# Editing a minibinder against a MIP18 family-like domain-containing protein

Target sequence: MISEKLILTALKHVLDPEIGINIVDLGLIYEVKVENGDVHIKMTMTTPGCPLHASISKGAEEAVKQLPGVDSVKVDLVWAPPWTPDRLSDWAKKQLGR

Starting binder sequence: NAIKDIVDEFEALILLVPILIARNKYKSPKLRRLARRLERAMRKFSKKFEKALKNGDLDEMKKIMDEFFDVYEEIEDEIEANQ

This is the structural model for those sequences.
């Protein structure tokens, strides 16, 4: 069974195309669960209503689905709790001048 | 089974190495040096992992996986620090 740590490592290659920072450092990943090769990801967006949500969530699905030992991936976009800038990693805060 | 699980994890990490390298090695001479360090680490740990796998040595395979992942993360952090 592939580890949550490797899944998060793969997700660091998925960028928000408007911000140019990966979705893990942006604090968009709320939950990763792995059960027998079935992966469930809860994630959010920095801005509600952005039409790029589908492309970013599909990018997350594809990044994880390519990994050996992954049978299925479900990405749930959630809006509660709302994302805030406090969720940015220290590196992401620096990149955005915070 | 436990051997298949650790092989899948090792192969996943091997898959992620060229992605990290390709995103970064042409951005600066320092990032190119970090990419070469990661390539050397991948070759070293792959040889060690193949030997452990041939011997069926699960504990050694797990140790090699942990060490390789530590090196991957160290280099990834250095890449981020130099962007």
């Amino acid at each position: 069974m592939i580890s949550e740590k490797l899944i998060l490592t793969a997700l660091k290659h998925v960028l928000d195309p408007e911000i140019g920072i990966n979705i893990v450092d942006l604090g968009l990943i709320y939950e990763v669960k792995v059960e027998n090769g079935d992966v469930h990801i809860k994630m959010t967006m920095t801005t509600p209503g952005c039409p790029l949500h589908a492309s970013i969530s599909k990018g997350a699905e594809e990044a994880v689905k390519q990994l050996p030992g992954v049978d299925s991936v479900k990405v749930d976009l959630v809006w509660a709790p709302p994302w805030t800038p406090d969720r940015l990693s220290d590196w992401a805060k620096k990149q955005l001048g915070r | 089974n436990a051997i298949k699980d650790i092989v899948d994890e090792f192969e996943a990490l091997i898959l992620l190495v060229p992605i990290l390298i390709a995103r970064n090695k042409y951005k600066s001479p320092k990032l190119r040096r970090l990419a070469r360090r990661l390539e050397r680490a991948m070759r070293k740990f792959s040889k060690k992992f193949e030997k452990a796998l041939k011997n069926g040595d699960l504990d050694e395979m797990k140790k090699i996986m942990d060490e390789f992942f530590d090196v991957y993360e160290e280099i990834e952090d250095e890449i981020e620090a130099n962007q």

The target was a MIP18 family-like domain-containing protein, and the 83-residue minibinder met it with two helices. Binder helix 1 ran from the target's N-terminus and its Gln66 to Gly69 segment along a helical face bearing target Leu6, Thr9, Ala10 and His13. Binder helix 3 lay beside it, passing target Lys5 and Lys12 and reaching target Asp25 and Trp91.

All structures and binding changes described here were computed, and none was measured in an experiment. Each candidate was made from the best design so far, called the reference, and compared with it.

## 1. Y72N+E80Y

Binder Tyr72 rested on target Thr9 and hydrogen-bonded to His13, while binder Glu80 paired with target Lys12, touched Trp91 and sat near the like-charged Asp25. The candidate came out behind in the prediction and was dropped. Tyr80 kept the Trp91 contacts but lost the salt bridge, and Asn72 only grazed Thr9. These losses probably outweighed any relief from charge repulsion.

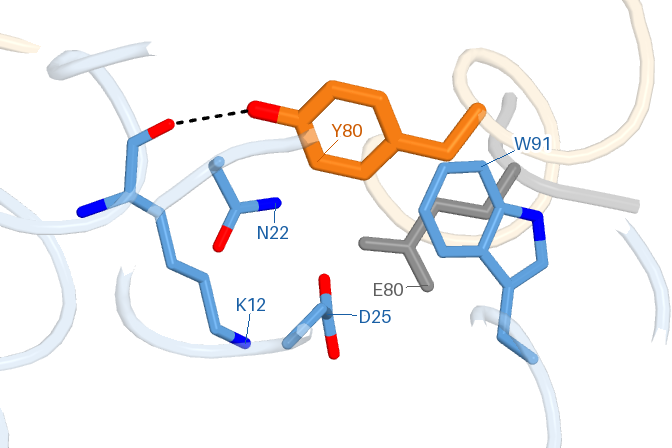
E80Y beside target Lys12, Asp25 and Trp91, with the old side chain gray, the new one orange and target residues blue. Dashes in these pictures mark polar contacts in a single prediction; some don't hold up in repeat predictions, and the text doesn't count them.

## 2. E9A+E80L

Binder Glu9 hydrogen-bonded to the backbone and side chain of target Ser3, and binder Glu80 held its salt bridge with target Lys12. Replacing both was predicted to weaken binding, so the reference stayed. Ala9 made neither hydrogen bond, and Leu80 retained only target Trp91. Nonpolar side chains had removed polar links at both ends of the site, a plausible cost.

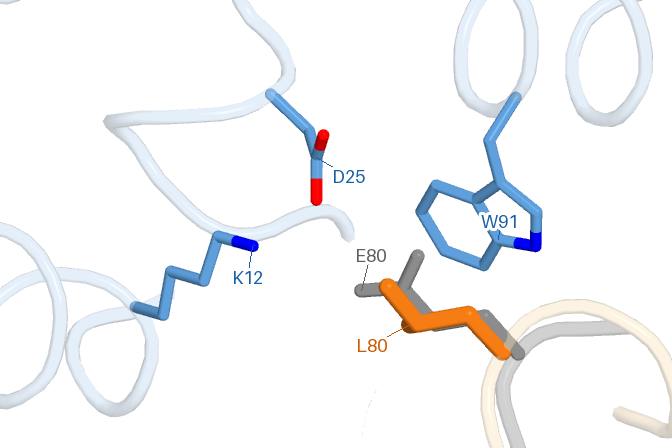
E80L with target Lys12, Asp25 and Trp91.

## 3. V71A+E80R

Binder Val71 had no lasting target contact, whereas binder Glu80 lay near both Lys12 and Asp25 of the target. This candidate came out ahead in the prediction and became the reference. Arg80 formed a salt bridge with target Asp25 and kept the packing and backbone hydrogen bond with Trp91. Turning repulsion into attraction likely helped, although Ala71, still off the interface, may have contributed indirectly.

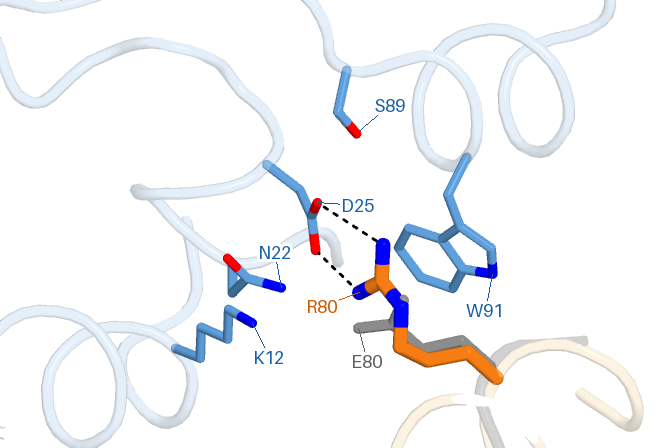
E80R among target Lys12, Asn22, Asp25 and Trp91.

## 4. L20Q+Q83A

Binder Leu20 leaned on target His13, and the binder's last residue, Gln83, brushed target Trp91 and Gln95. The edits were predicted to be harmful and were not kept. Gln20 still met His13, while Ala83 had no steady partner. Such small contact changes do not explain the result.

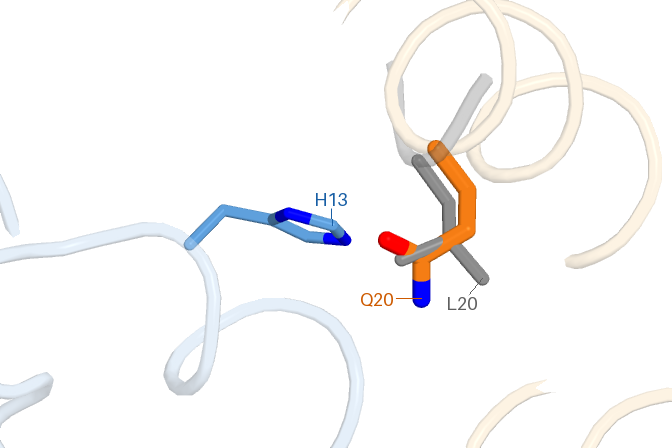
L20Q next to target His13.

## 5. Y72W+R80Y

On binder helix 3, Tyr72 touched target Thr9 and Arg80 paired with target Asp25. The candidate fell far behind in the prediction. Trp72 gained no new partner, and Tyr80 lay against target Lys12 and Trp91 without a salt bridge. Losing that charge pair probably mattered, though the bulk of Trp72 may also have hurt.

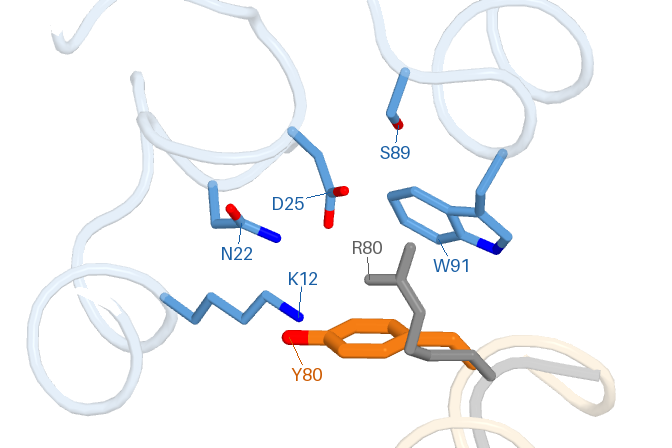
R80Y with target Lys12, Asp25 and Trp91.

## 6. L16K+I19F

Binder Leu16 covered target Thr9 and Ala10 in the middle of the site, and binder Ile19 touched target His13. The pair was predicted to weaken binding greatly. The binder could no longer be placed reliably, leaving no contacts to interpret. Burying a lysine's charge is costly and is one possible cause, but the larger Phe19 cannot be excluded.

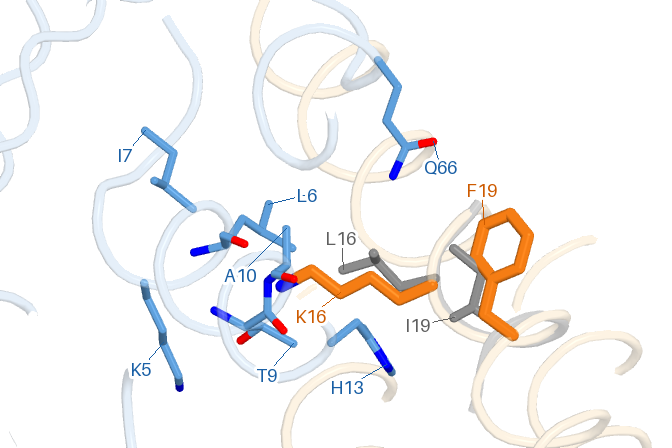
L16K+I19F laid onto the reference's pose, near target Thr9, Ala10 and His13.

## 7. A12E+L15I

Binder Ala12 nestled against target Leu6 and Leu67, with binder Leu15 on target Gln66 and Leu67. This candidate came out far behind in the prediction, and its position on the target was uncertain. A glutamate between two leucines would probably be both crowded and cut off from water, though Ile15 may have shared the blame.

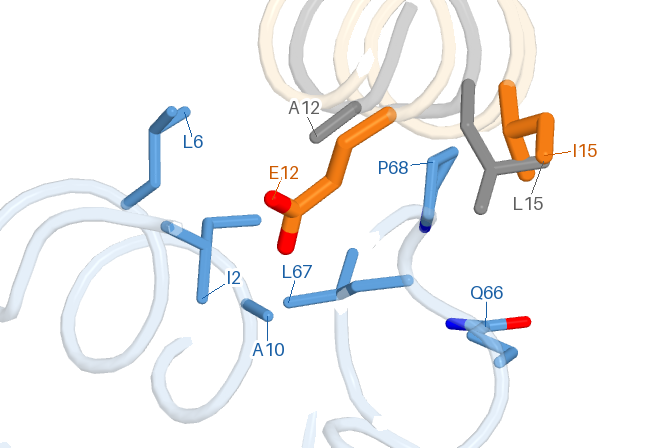
A12E+L15I laid onto the reference's pose, near target Leu6, Gln66 and Leu67.

## 8. E9Y+F69D

Binder Glu9 hydrogen-bonded to target Ser3, and binder Phe69 spread across target Lys5, Leu6 and Thr9. The changes were predicted to be very harmful. No trustworthy arrangement of the complex emerged. Tyrosine may have been too bulky beside the target's N-terminus, and aspartate offered a charge where a broad nonpolar ring had been.

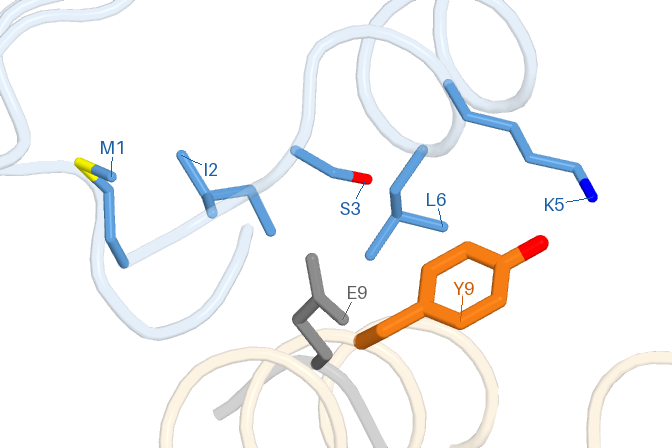
E9Y with target Met1, Ile2, Ser3 and Leu6.

## 9. L16Y+R80K

Binder Leu16 sat on target Thr9 and Ala10, while binder Arg80 engaged target Asp25 and Trp91. Predicted binding weakened sharply. Lys80 preserved the arginine's contacts and Tyr16 added target His13, but binder Glu9 lost its hold on target Leu6 and the Ser3 backbone. The larger ring may have displaced helix 1, although the two edits were not tested separately.

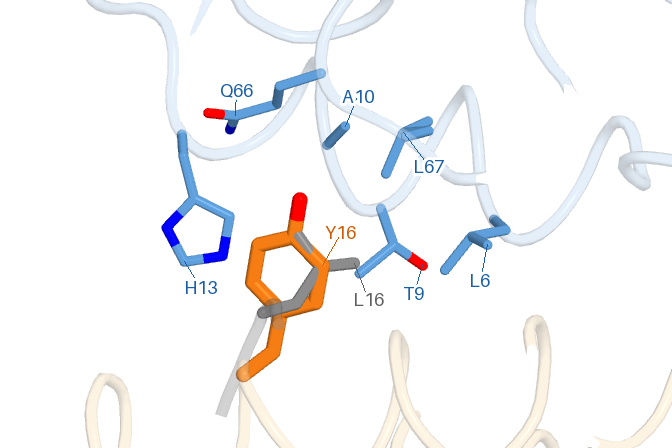
L16Y facing target Thr9, Ala10 and His13.

## 10. E9R+L15I

Binder Glu9 touched target Ile2 and Leu6 as well as bonding to Ser3, and binder Leu15 met target Gln66 and Leu67. The prediction put this candidate behind the reference. Arg9 bonded to the backbone of target Met1 but gave up Ser3, while Ile15 traded target Leu67 for Pro68. Either exchange could account for the decline.

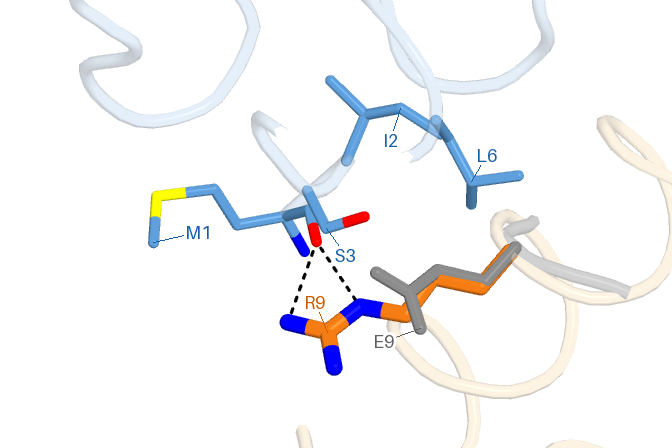
E9R beside target Met1, Ile2, Ser3 and Leu6.

## 11. D5I+F69K

Binder Asp5 hydrogen-bonded to the backbone of target Met1, and binder Phe69 covered target Lys5, Leu6 and Thr9. Together the edits were predicted to weaken binding severely. Ile5 touched Met1 without the hydrogen bond, and Lys69 reached only Leu6. The lost bond and the reduced packing probably both counted.

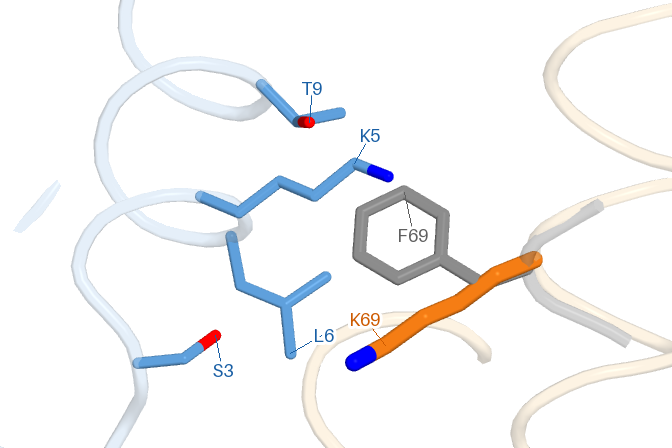
F69K with target Lys5, Leu6 and Thr9.

## 12. R23M+F69S

Binder Arg23 lay against target His13, and binder Phe69 against target Lys5, Leu6 and Thr9. The candidate came out behind in the prediction. Met23 maintained the His13 contact, while Ser69 made only a hydrogen bond to Lys5. That bond was apparently a poor substitute for the ring's surface.

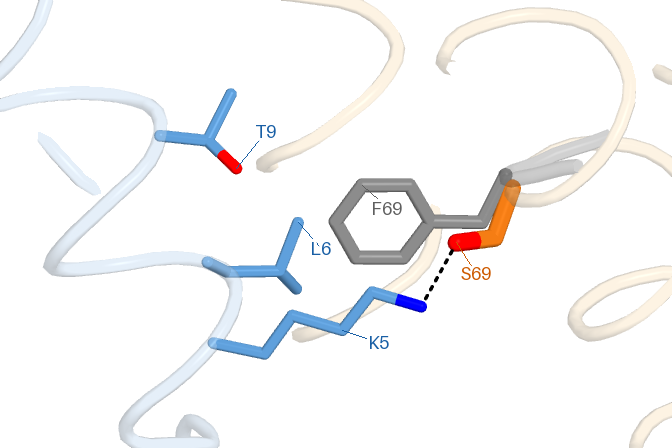
F69S near target Lys5, Leu6 and Thr9.

## 13. L15N+L20D

Binder Leu15 contacted target Gln66 and Leu67, and binder Leu20 contacted target His13. Making both polar was predicted to be strongly harmful. Asp20 gained a hydrogen bond to His13, but Asn15 merely skimmed target Pro68, and the salt bridges from binder Glu73 and Glu76 to target Lys5 and Lys12 vanished. Poorer packing on helix 1 may have unsettled helix 3 too.

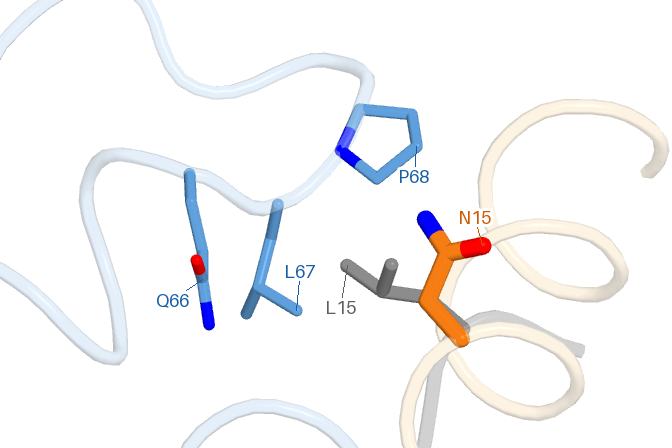
L15N with target Gln66, Leu67 and Pro68.

## 14. A12Q+E76A

Binder Ala12 fitted against target Leu6 and Leu67, and binder Glu76 formed a salt bridge with target Lys12. In the prediction the candidate landed far behind, with no dependable binding position. Glutamine probably crowded the space that alanine had occupied, but removing the charge of Glu76 could also have been costly.

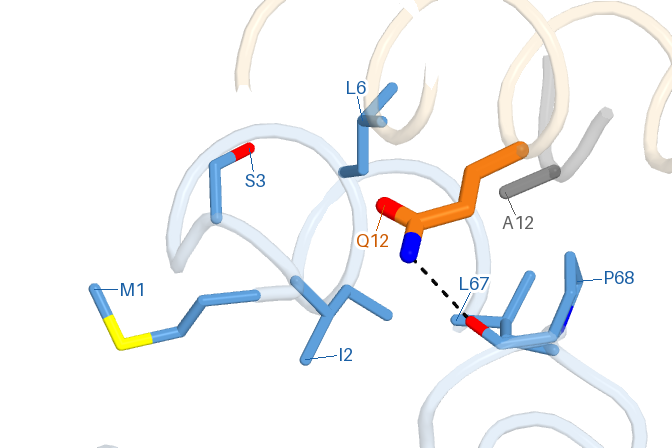
A12Q among target Ile2, Leu6, Leu67 and Pro68.

## 15. F69Q+R80I

Binder Phe69 rested on target Lys5, Leu6 and Thr9, while binder Arg80 linked target Asp25 and Trp91. These edits were predicted to weaken binding considerably. Gln69 kept Lys5 and hydrogen-bonded to Thr9 but left Leu6. Ile80 still touched Trp91, without the salt bridge or backbone hydrogen bond. Helix 3 had likely been loosened at two anchor points.

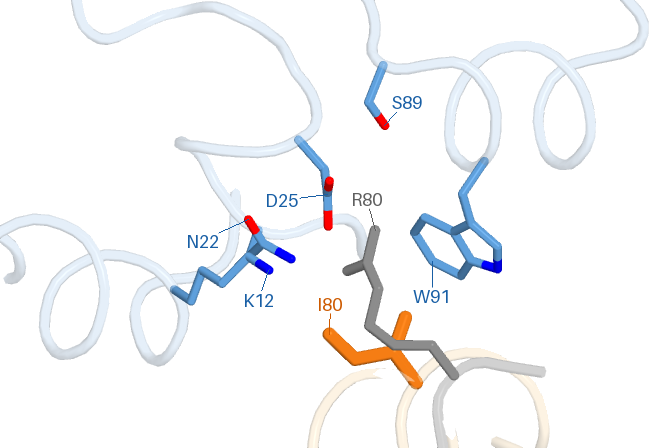
R80I with target Lys12, Asp25 and Trp91.

## 16. E9N+M65F

Binder Glu9 bonded to target Ser3 and touched Ile2 and Leu6, whereas binder Met65 scarcely reached target Leu6. The pair was predicted to strengthen binding, and the candidate became the reference. Asn9 hydrogen-bonded to the backbones of both target Met1 and Ser3 while keeping its packing, and Phe65 settled onto Leu6. An amide can both donate and accept hydrogen bonds, which suits exposed backbone, and a ring suits a leucine surface. Either edit, or both, may have supplied the gain.

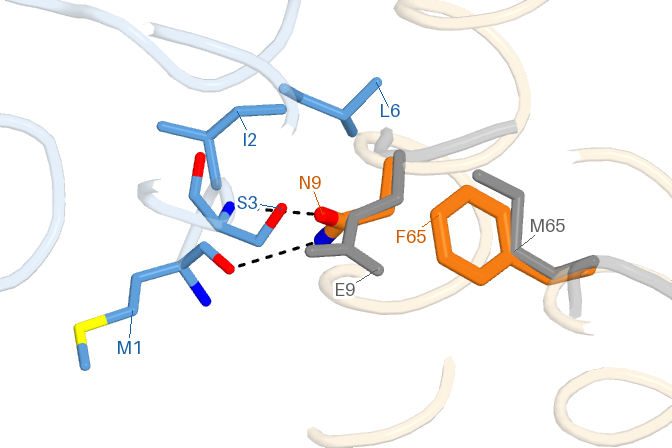
E9N+M65F around target Met1, Ile2, Ser3 and Leu6.

## 17. A12S+F69Y

In the new reference, binder Ala12 lightly touched target Ile2, Leu6, Leu67 and Pro68, and binder Phe69 lay on target Lys5 and Leu6. Adding a hydroxyl to each was predicted to be harmful. Ser12 pressed against Leu67 and Tyr69 gained a hydrogen bond to target Thr9, while binder Glu73 lost its salt bridge. The contacts give no clear explanation, though serine may have been poorly suited to its nonpolar surroundings.

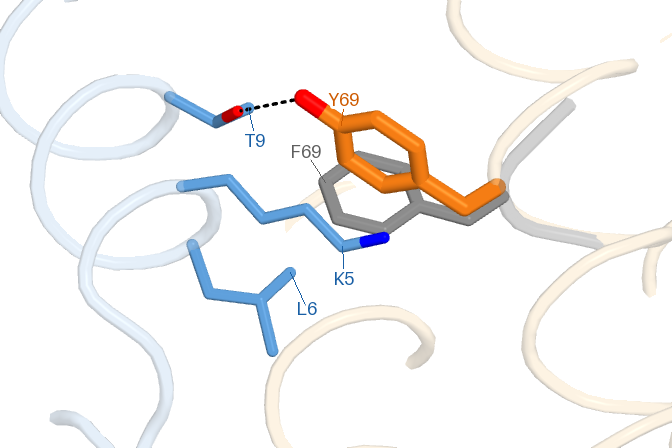
F69Y beside target Lys5, Leu6 and Thr9.

## 18. R23L+Y72L

Binder Arg23 now hydrogen-bonded to the backbone and side chain of target His13, and binder Tyr72 rested on target Thr9. This candidate came out behind in the prediction. Both leucines hardly reached their partners, and the salt bridges to target Lys5 and Lys12 were lost. Longer side chains with polar tips seemed better suited to this edge.

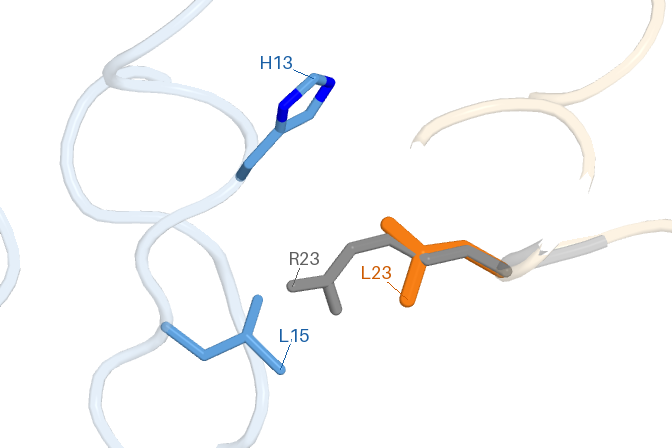
R23L with His13 and Leu15 of the target.

## 19. I19K+F69W

Binder Ile19 touched target His13, and binder Phe69 covered target Lys5 and Leu6. The edits were predicted to be helpful and were carried forward. Lys19 and Trp69 kept the same partners, while binder Phe65 gained target Lys5 and binder Gln83 settled against target Trp91. Broader packing may have outweighed the loss of binder Glu73's salt bridge and the approach of binder Arg80 to target Lys12. Neither edit can be credited alone.

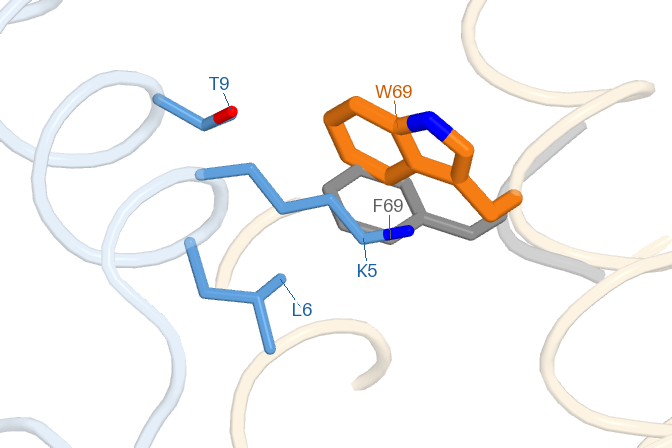
F69W with target Lys5, Leu6 and Thr9.

## The resulting design

Candidate 19 was the best overall and came out far ahead of the starting design in the prediction, with a confidently modelled interface. It carried E9N+I19K+M65F+F69W+V71A+E80R.

Final binder sequence: NAIKDIVDNFEALILLVPKLIARNKYKSPKLRRLARRLERAMRKFSKKFEKALKNGDLDEMKKIFDEFWDAYEEIEDEIRANQ

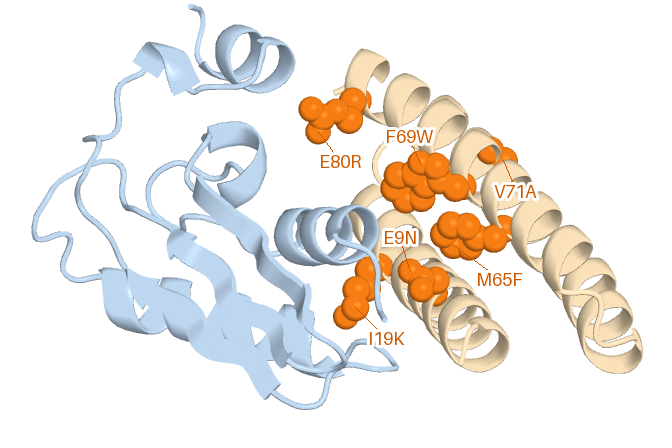
The final complex, with the target pale blue, the binder pale orange and side chains that differ from the start as orange spheres.

## What this target wants from a binder

The predictions favored a nonpolar core around target Leu6, Thr9, Ala10 and Leu67. The binder supplied it with Leu13, Leu15 and Leu16, a small Ala12, and aromatic rings at positions 65, 69 and 72.

Around that core, they favored matched polar groups. Binder Asp5 and Asn9 bonded to the target's N-terminal backbone, binder Arg23 to target His13, and binder Glu76 to target Lys12. Binder position 80 did best as an arginine that paired with target Asp25 while lying against Trp91, and binder position 19 accommodated lysine.

Because edits came in pairs, lessons about single positions remain inferences. On the binder, the predictions argued against enlarging Ala12, putting a charge or a bulky ring at position 16, making Leu15 or Leu20 polar, removing the ring at position 69, and giving up the polar links at positions 9 and 80.